Editing a nanobody against a Bacillales rRNA methyltransferase

The surface this nanobody covered on its target, an rRNA methyltransferase from Bacillales, was mostly helical. It offered a cluster of acidic side chains, a patch of leucine and valine, and polar groups available for hydrogen bonds. All structures and binding outcomes here were computed, with no experimental affinity measurements behind them.

The target sequence: MWIKGNGRLISITDESRVKFRTNISKSILDQLNKLAIENNTHVNYLIESGLVAVLSEGFISYNKELRPKDRVQYKTTYDKDLLENVKQFAKQHGLFINDVIEYSVKHINLENIKNSAYRNRVE

The starting nanobody: EVQLVESGGRLVRTGGSLRLSCAASGFSLSDYAMGWFRQAPGKEREVVAAILRSGSITWHADFVKGRFTISRDNAKNTVYLQMNSLKPEDTAVYYCAANDTSKYFIQPENYDYWGQGTQVTVSS

Computed backbone of the complex, before any changes:
Amino acid sequence: MWIKGNGRLISITDESRVKFRTNISKSILDQLNKLAIENNTHVNYLIESGLVAVLSEGFISYNKELRPKDRVQYKTTYDKDLLENVKQFAKQHGLFINDVIEYSVKHINLENIKNSAYRNRVE
Amino acid sequence: EVQLVESGGRLVRTGGSLRLSCAASGFSLSDYAMGWFRQAPGKEREVVAAILRSGSITWHADFVKGRFTISRDNAKNTVYLQMNSLKPEDTAVYYCAANDTSKYFIQPENYDYWGQGTQVTVSS
């Protein structure tokens, strides 16, 4: 969204974030919601933490027998650059993006997670 | 022309702290993912930390987690590495580098521009 400020348009949205919709296990989303409440943060920040960890490993050990059967629609925002890297990673491994997102949950690092106040102050 | 100039490297005692700075000229750092790398004598250059263009996504190598923090200040066109609880093993030349965000950020070959480095020495 753009608003007029000081005679020119200024953006009030974070241009570095993109909305992305996919299907994620209901059980995993419930786990993430619990973690978000317990850590005073948001689900998308938790997912991003896990995604960074998976990308830094550079491989994914995917087991199709563990692919969840309870996927539901889920839309949130992600760092634009991170999501692009995740798309490339998924393609390289012959996986869907939601496979990578769900796999990343076990790699979440809670020590440096952004909290709810950070989201409200993001430029 | 892009120039990256590191500063802040010096001799410190074990347990000490330093802040490294990397100032860019000729380019806006906001257009790049940034990384800090280090190279000790006889070792390969290794990634220490990375930060994506937004500044909200960072990564730190396991050997520095909890001790080092990468950050950026777009108004000053500068990226920082705050180094706490320094150990003799952290002794190295530290390099700042800029990367097109369409590539994996932990691989040195994906960084297009590099600084000349700043020496950090940690004594017992």

Residues are numbered sequentially along each chain, not by an antibody scheme. The nanobody began by using two of its binding loops. CDR2 lay against the target's Asp79, Asp81 and Leu82 and reached across to Val52, while CDR3 met target residues including Asp81, Asn85 and Ser56. Each mutant was built on the best design so far and compared with it.

The first mutant had serine in place of Asp31, in the binder's CDR1, and was expected to leave affinity about the same. Neither residue made lasting contact with the target, so the lost charge seemed to matter little. The starting design stayed.

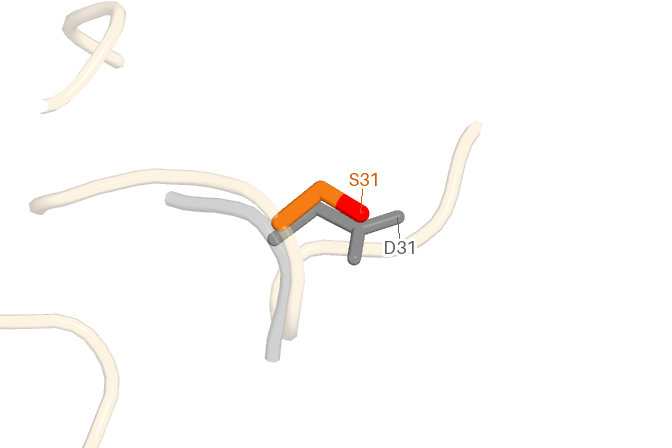
Serine in place of Asp31, with the old side chain gray and the new one orange; target residues, blue in the close-ups, are too distant to appear here. The close-ups each come from a single predicted structure, whose polar contacts are dashed; the discussion ignores those that don't recur across predictions.

Glycine in place of Asn99 and alanine in place of Thr101, both in CDR3, were together expected to enhance affinity. Position 99 had no stable target contact either way, and alanine kept threonine's packing against target Asp81 and its backbone hydrogen bond to Asn85. Elsewhere, binder Phe105 gained contact with target Leu55, and binder Arg53 came near the like-charged target Lys80. The smaller residues may have let the loop settle differently, though neither edit could be credited alone. Both were carried forward.

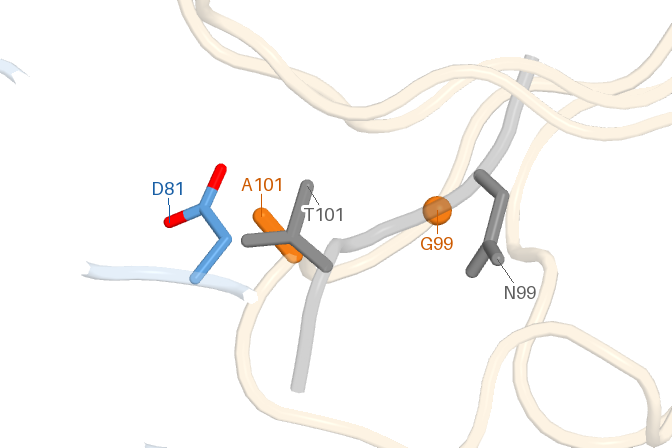
Alanine in place of Thr101 and glycine in place of Asn99, with target Asp81.

Isoleucine in place of Leu52, in CDR2, was expected to reduce affinity sharply. Leucine had rested against target Asp81 and Leu82, and the mutant could not be placed reliably on the target. Isoleucine is just as large but branches closer to the backbone, which suggested that shape mattered here.

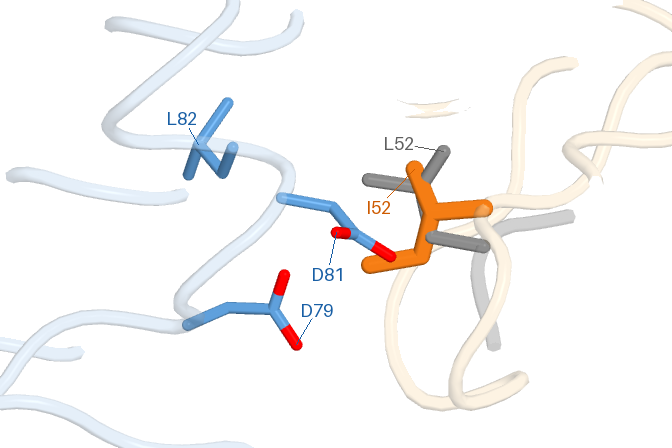
Isoleucine in place of Leu52, with target Asp79, Asp81 and Leu82.

With tyrosine in place of Ile57, also in CDR2, a large reduction in affinity was expected. Isoleucine had fitted against target Glu48, Asp79 and Leu82, where an aromatic ring may have been too bulky. No convincing complex emerged, and isoleucine stayed.

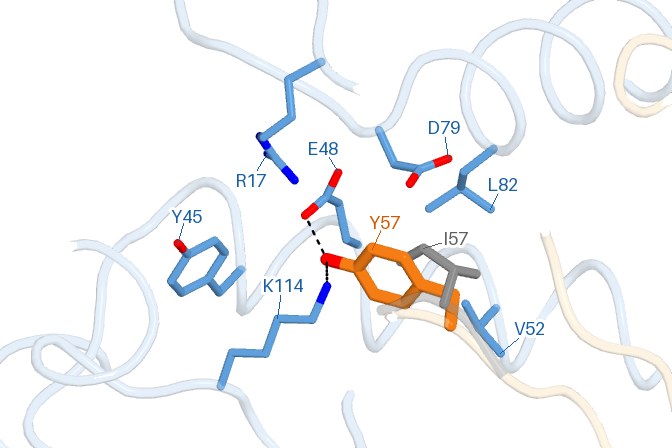
Tyrosine in place of Ile57, with target residues including Glu48, Val52, Asp79 and Leu82.

Lysine in place of the binder's Leu52 was expected to reduce affinity greatly. A positive charge might seem suited to target Asp81, but the binding arrangement became uncertain. A flexible, charged chain was probably a poor substitute for leucine against target Leu82, and the edit was dropped.

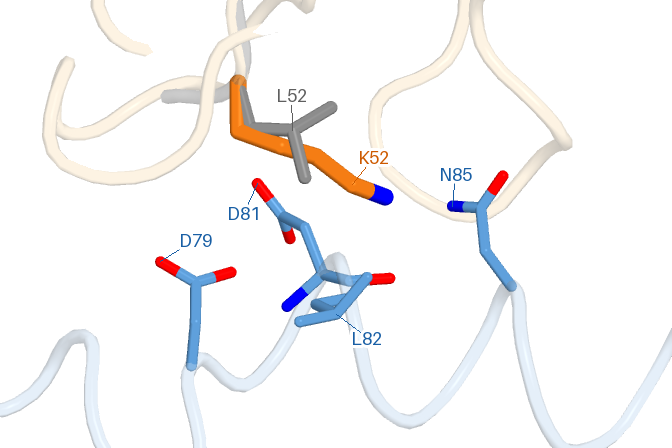
Lysine in place of Leu52, overlaid on the earlier design's pose, with target Asp79, Asp81, Leu82 and Asn85.

The next mutant combined alanine in place of Ser56 in CDR2 with threonine in place of Ser102 in CDR3, and little change in affinity was expected. Binder position 56 still grazed target Lys114 and Tyr118 but no longer Asp79. Threonine packed against target Glu84, which serine had only brushed. The effects may have been small or may have cancelled, and neither edit was kept.

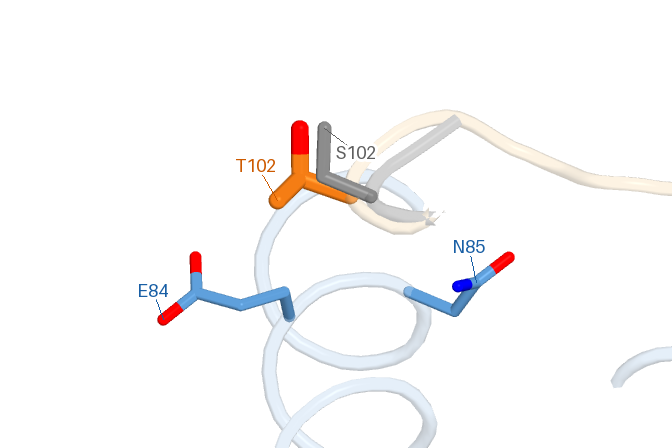
Threonine in place of Ser102, with target Glu84 and Asn85.

Leucine in place of Thr58, in CDR2, left expected affinity essentially unchanged. Both side chains only skimmed target Val52, so the added hydrophobic surface apparently found little to cover. Threonine stayed.

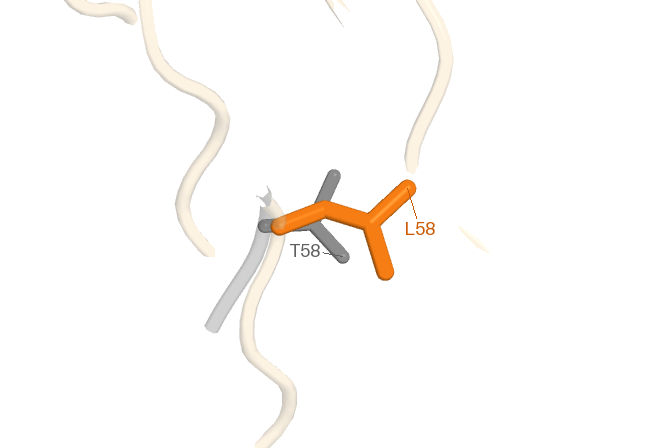
Leucine in place of Thr58, with no target residue near enough to draw.

Glutamine in place of Lys103, in CDR3, was expected to reduce affinity. Lysine had lightly touched target Asn85 and Gln88, whereas glutamine made a backbone hydrogen bond to Asn85, so the contacts did not explain the decline. Losing a positive charge near an acidic surface was one possible cause. Lysine was retained.

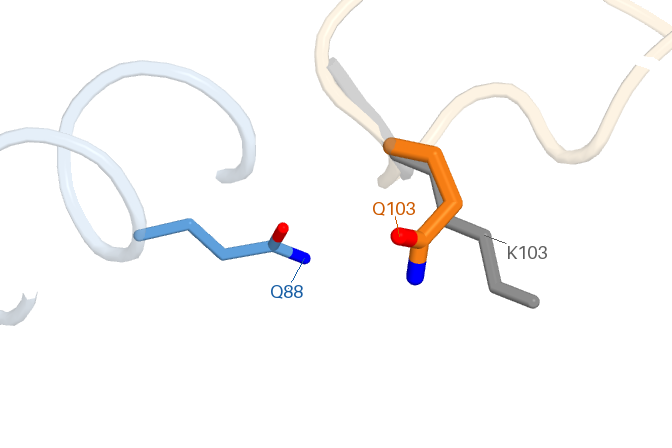
Glutamine in place of Lys103, with target Gln88.

Glycine in place of Arg53 in CDR2, paired with histidine in place of Tyr104 in CDR3, was expected to reduce affinity severely. Arginine had formed a salt bridge with target Asp81. Tyrosine had lain against target Leu55, hydrogen bonding to its backbone, and had made a backbone hydrogen bond to Gln88. The mutant had no dependable placement and was discarded, with no way to divide the blame from this pair alone.

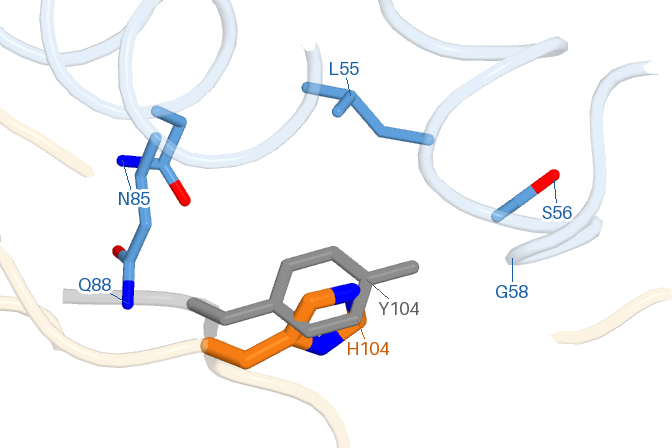
Histidine in place of Tyr104, overlaid on the earlier design's pose, with target residues including Leu55, Asn85 and Gln88.

On its own, glycine in place of Arg53 was expected to reduce affinity steeply, so this edit was enough to unsettle the modelled complex. Arginine had held target Asp81 through packing, a backbone hydrogen bond and the salt bridge, which apparently outweighed any repulsion from target Lys80. Glycine removed the side chain and may also have loosened the loop. Arginine stayed.

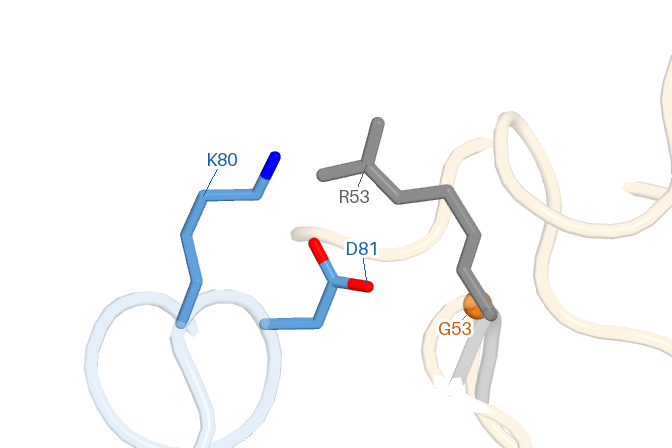
Glycine in place of Arg53, with target Lys80 and Asp81.

A mutant with glutamine in place of Ala101, in CDR3, was expected to have greatly reduced affinity. Alanine had sat against target Asp81 with its backbone bonded to Asn85, and glutamine left no trustworthy complex. Since threonine and alanine had both fitted, the longer side chain probably lacked room. Alanine was kept.

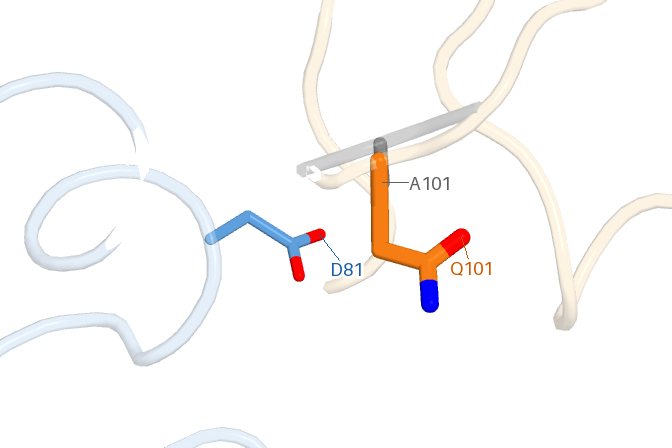
Glutamine in place of Ala101, with target Asp81.

Arginine in place of the binder's Leu52 brought a large reduction in expected affinity. Leucine's fit against target Asp81 and Leu82 gave way to an uncertain arrangement. As with lysine, the nearby acids seemed unable to compensate for the lost packing.

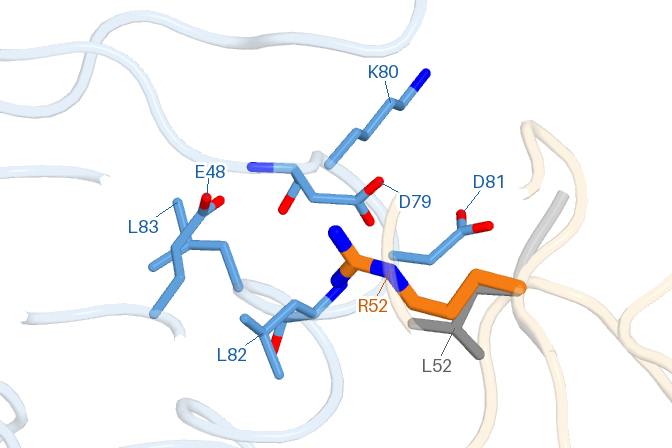
Arginine in place of Leu52, overlaid on the earlier design's pose, with target residues including Asp79, Asp81 and Leu82.

Arginine in place of Ser54 and valine in place of Ile57, both in CDR2, were expected to reduce affinity heavily. Serine had hydrogen bonded to target Asp79, and isoleucine had packed against the same residue and Glu48 and Leu82. The mutant found no reliable position and was set aside. Crowding by arginine, a gap left by valine, or both could have been responsible.

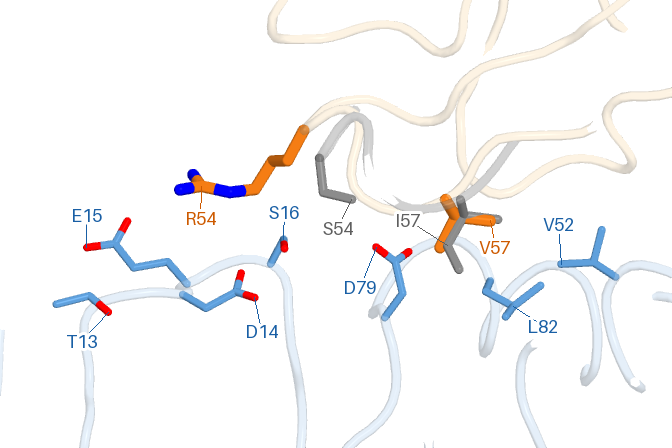
Valine in place of Ile57 and arginine in place of Ser54, with target residues including Ser16, Val52, Asp79 and Leu82.

Threonine in place of the binder's Leu52 was expected to reduce affinity by a wide margin. Shorter, more polar and branched near the backbone, it probably could not fill leucine's space against target Asp81 and Leu82. The complex was poorly defined, and leucine stayed.

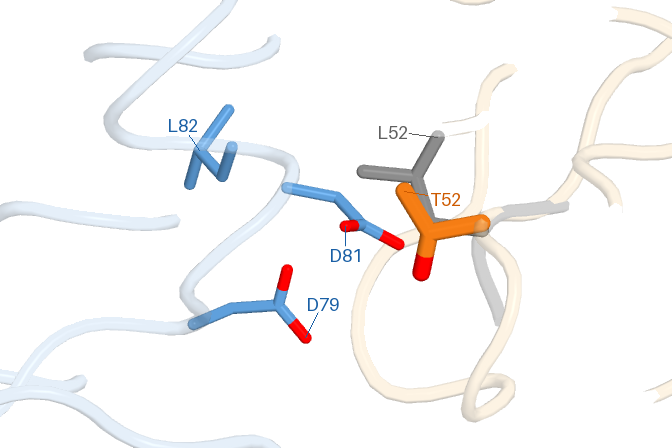
Threonine in place of Leu52, overlaid on the earlier design's pose, with target Asp79, Asp81 and Leu82.

Asparagine in place of Tyr104, in CDR3, was expected to enhance affinity greatly. It gave up the ring's packing against target Leu55 but kept the hydrogen bond to that residue's backbone, while a backbone hydrogen bond shifted from target Gln88 to Asn85. Binder Phe105 also gained contact with target Ser56. A compact amide may have preserved the polar link while letting the loop sit more comfortably. This became the best design so far.

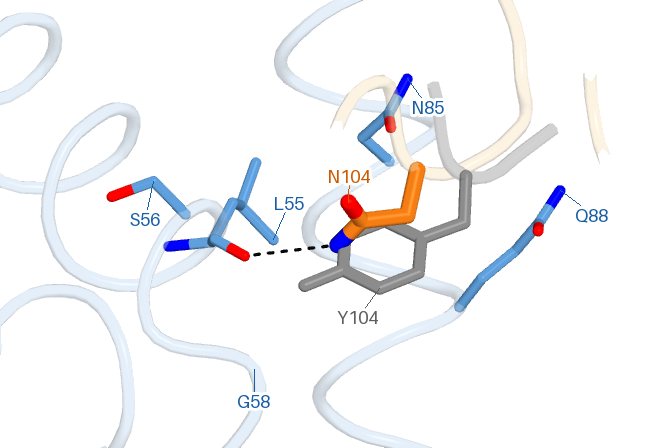
Asparagine in place of Tyr104, with target Leu55, Ser56, Gly58, Asn85 and Gln88.

With arginine in place of Pro108, further along CDR3, enhanced affinity was expected. Neither residue touched the target consistently, but contacts shifted elsewhere. Binder Ser56 and Lys103 gained backbone hydrogen bonds to target Lys114 and Asn85, respectively, and binder Ile57 regained packing against target Leu82. Meanwhile, binder Asn104 lost its backbone bond to target Asn85, and binder Phe105 lost its packing against target Leu55 and Ser56. The benefit was presumably indirect, perhaps from a freer backbone or the added positive charge. The edit was carried forward.

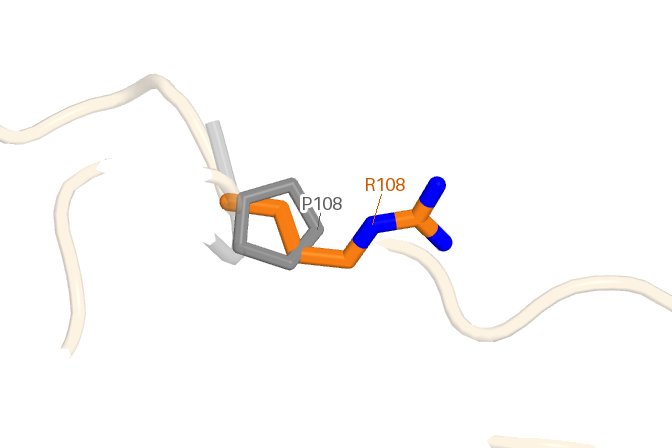
Arginine in place of Pro108, with no target residue near enough to draw.

Isoleucine in place of Phe105, in CDR3, was expected to reduce affinity sharply. Phenylalanine had made a backbone hydrogen bond to target Asn85, while isoleucine held no lasting contact. Binder Lys103 and Asn104 also lost their hydrogen bonds to target Asn85 and Leu55, suggesting that the ring had supported the loop's shape. Phenylalanine stayed.

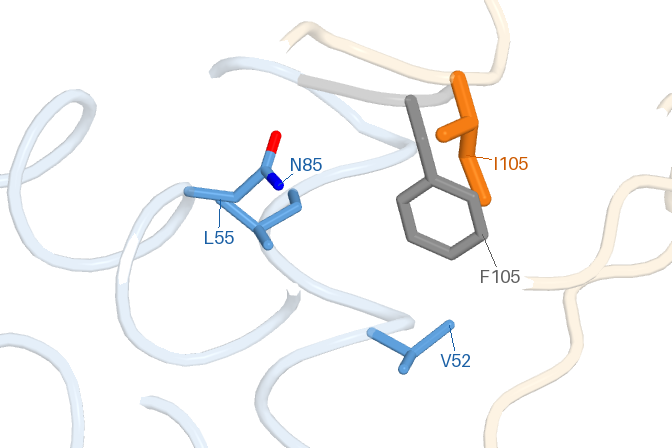
Isoleucine in place of Phe105, with target Val52, Leu55 and Asn85.

The best design overall carried glycine in place of Asn99, alanine in place of Thr101, asparagine in place of Tyr104 and arginine in place of Pro108. Together, these CDR3 edits were expected to enhance affinity greatly over the start, and the interface was predicted with confidence.

Its sequence: EVQLVESGGRLVRTGGSLRLSCAASGFSLSDYAMGWFRQAPGKEREVVAAILRSGSITWHADFVKGRFTISRDNAKNTVYLQMNSLKPEDTAVYYCAAGDASKNFIQRENYDYWGQGTQVTVSS

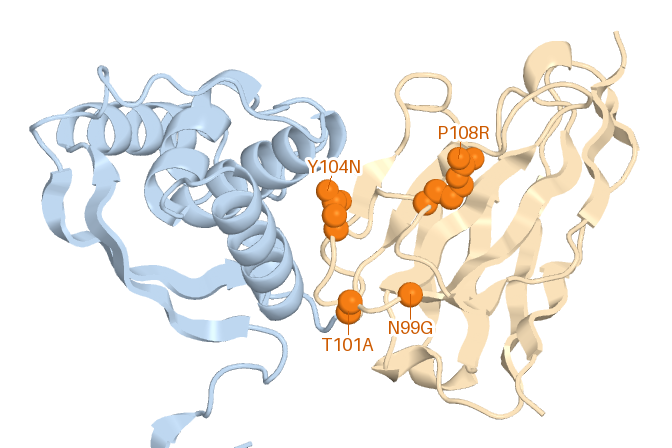
The whole final complex, with the target pale blue, the binder pale orange and the side chains that differ from the start as orange spheres.

Against this target, the predictions favored a CDR2 that kept Leu52 and Ile57 as aliphatic packing around target Leu82, and Arg53 as a positive partner for target Asp81. Binder Ser54 supplied a hydrogen bond to target Asp79, and binder Trp59 covered target Val52 and Ser56, though neither was edited alone. In CDR3 they favored a small residue at 101, lysine at 103, a compact amide at 104 bonding to the backbone of target Leu55, phenylalanine at 105 and arginine over proline at 108, with the loop's backbone bonded to target Asn85. They argued against replacing binder Leu52, even with its isomer, adding bulk at 57 or 101, stripping Arg53, or trading hydrophobic packing for positive charge simply because the target was acidic nearby.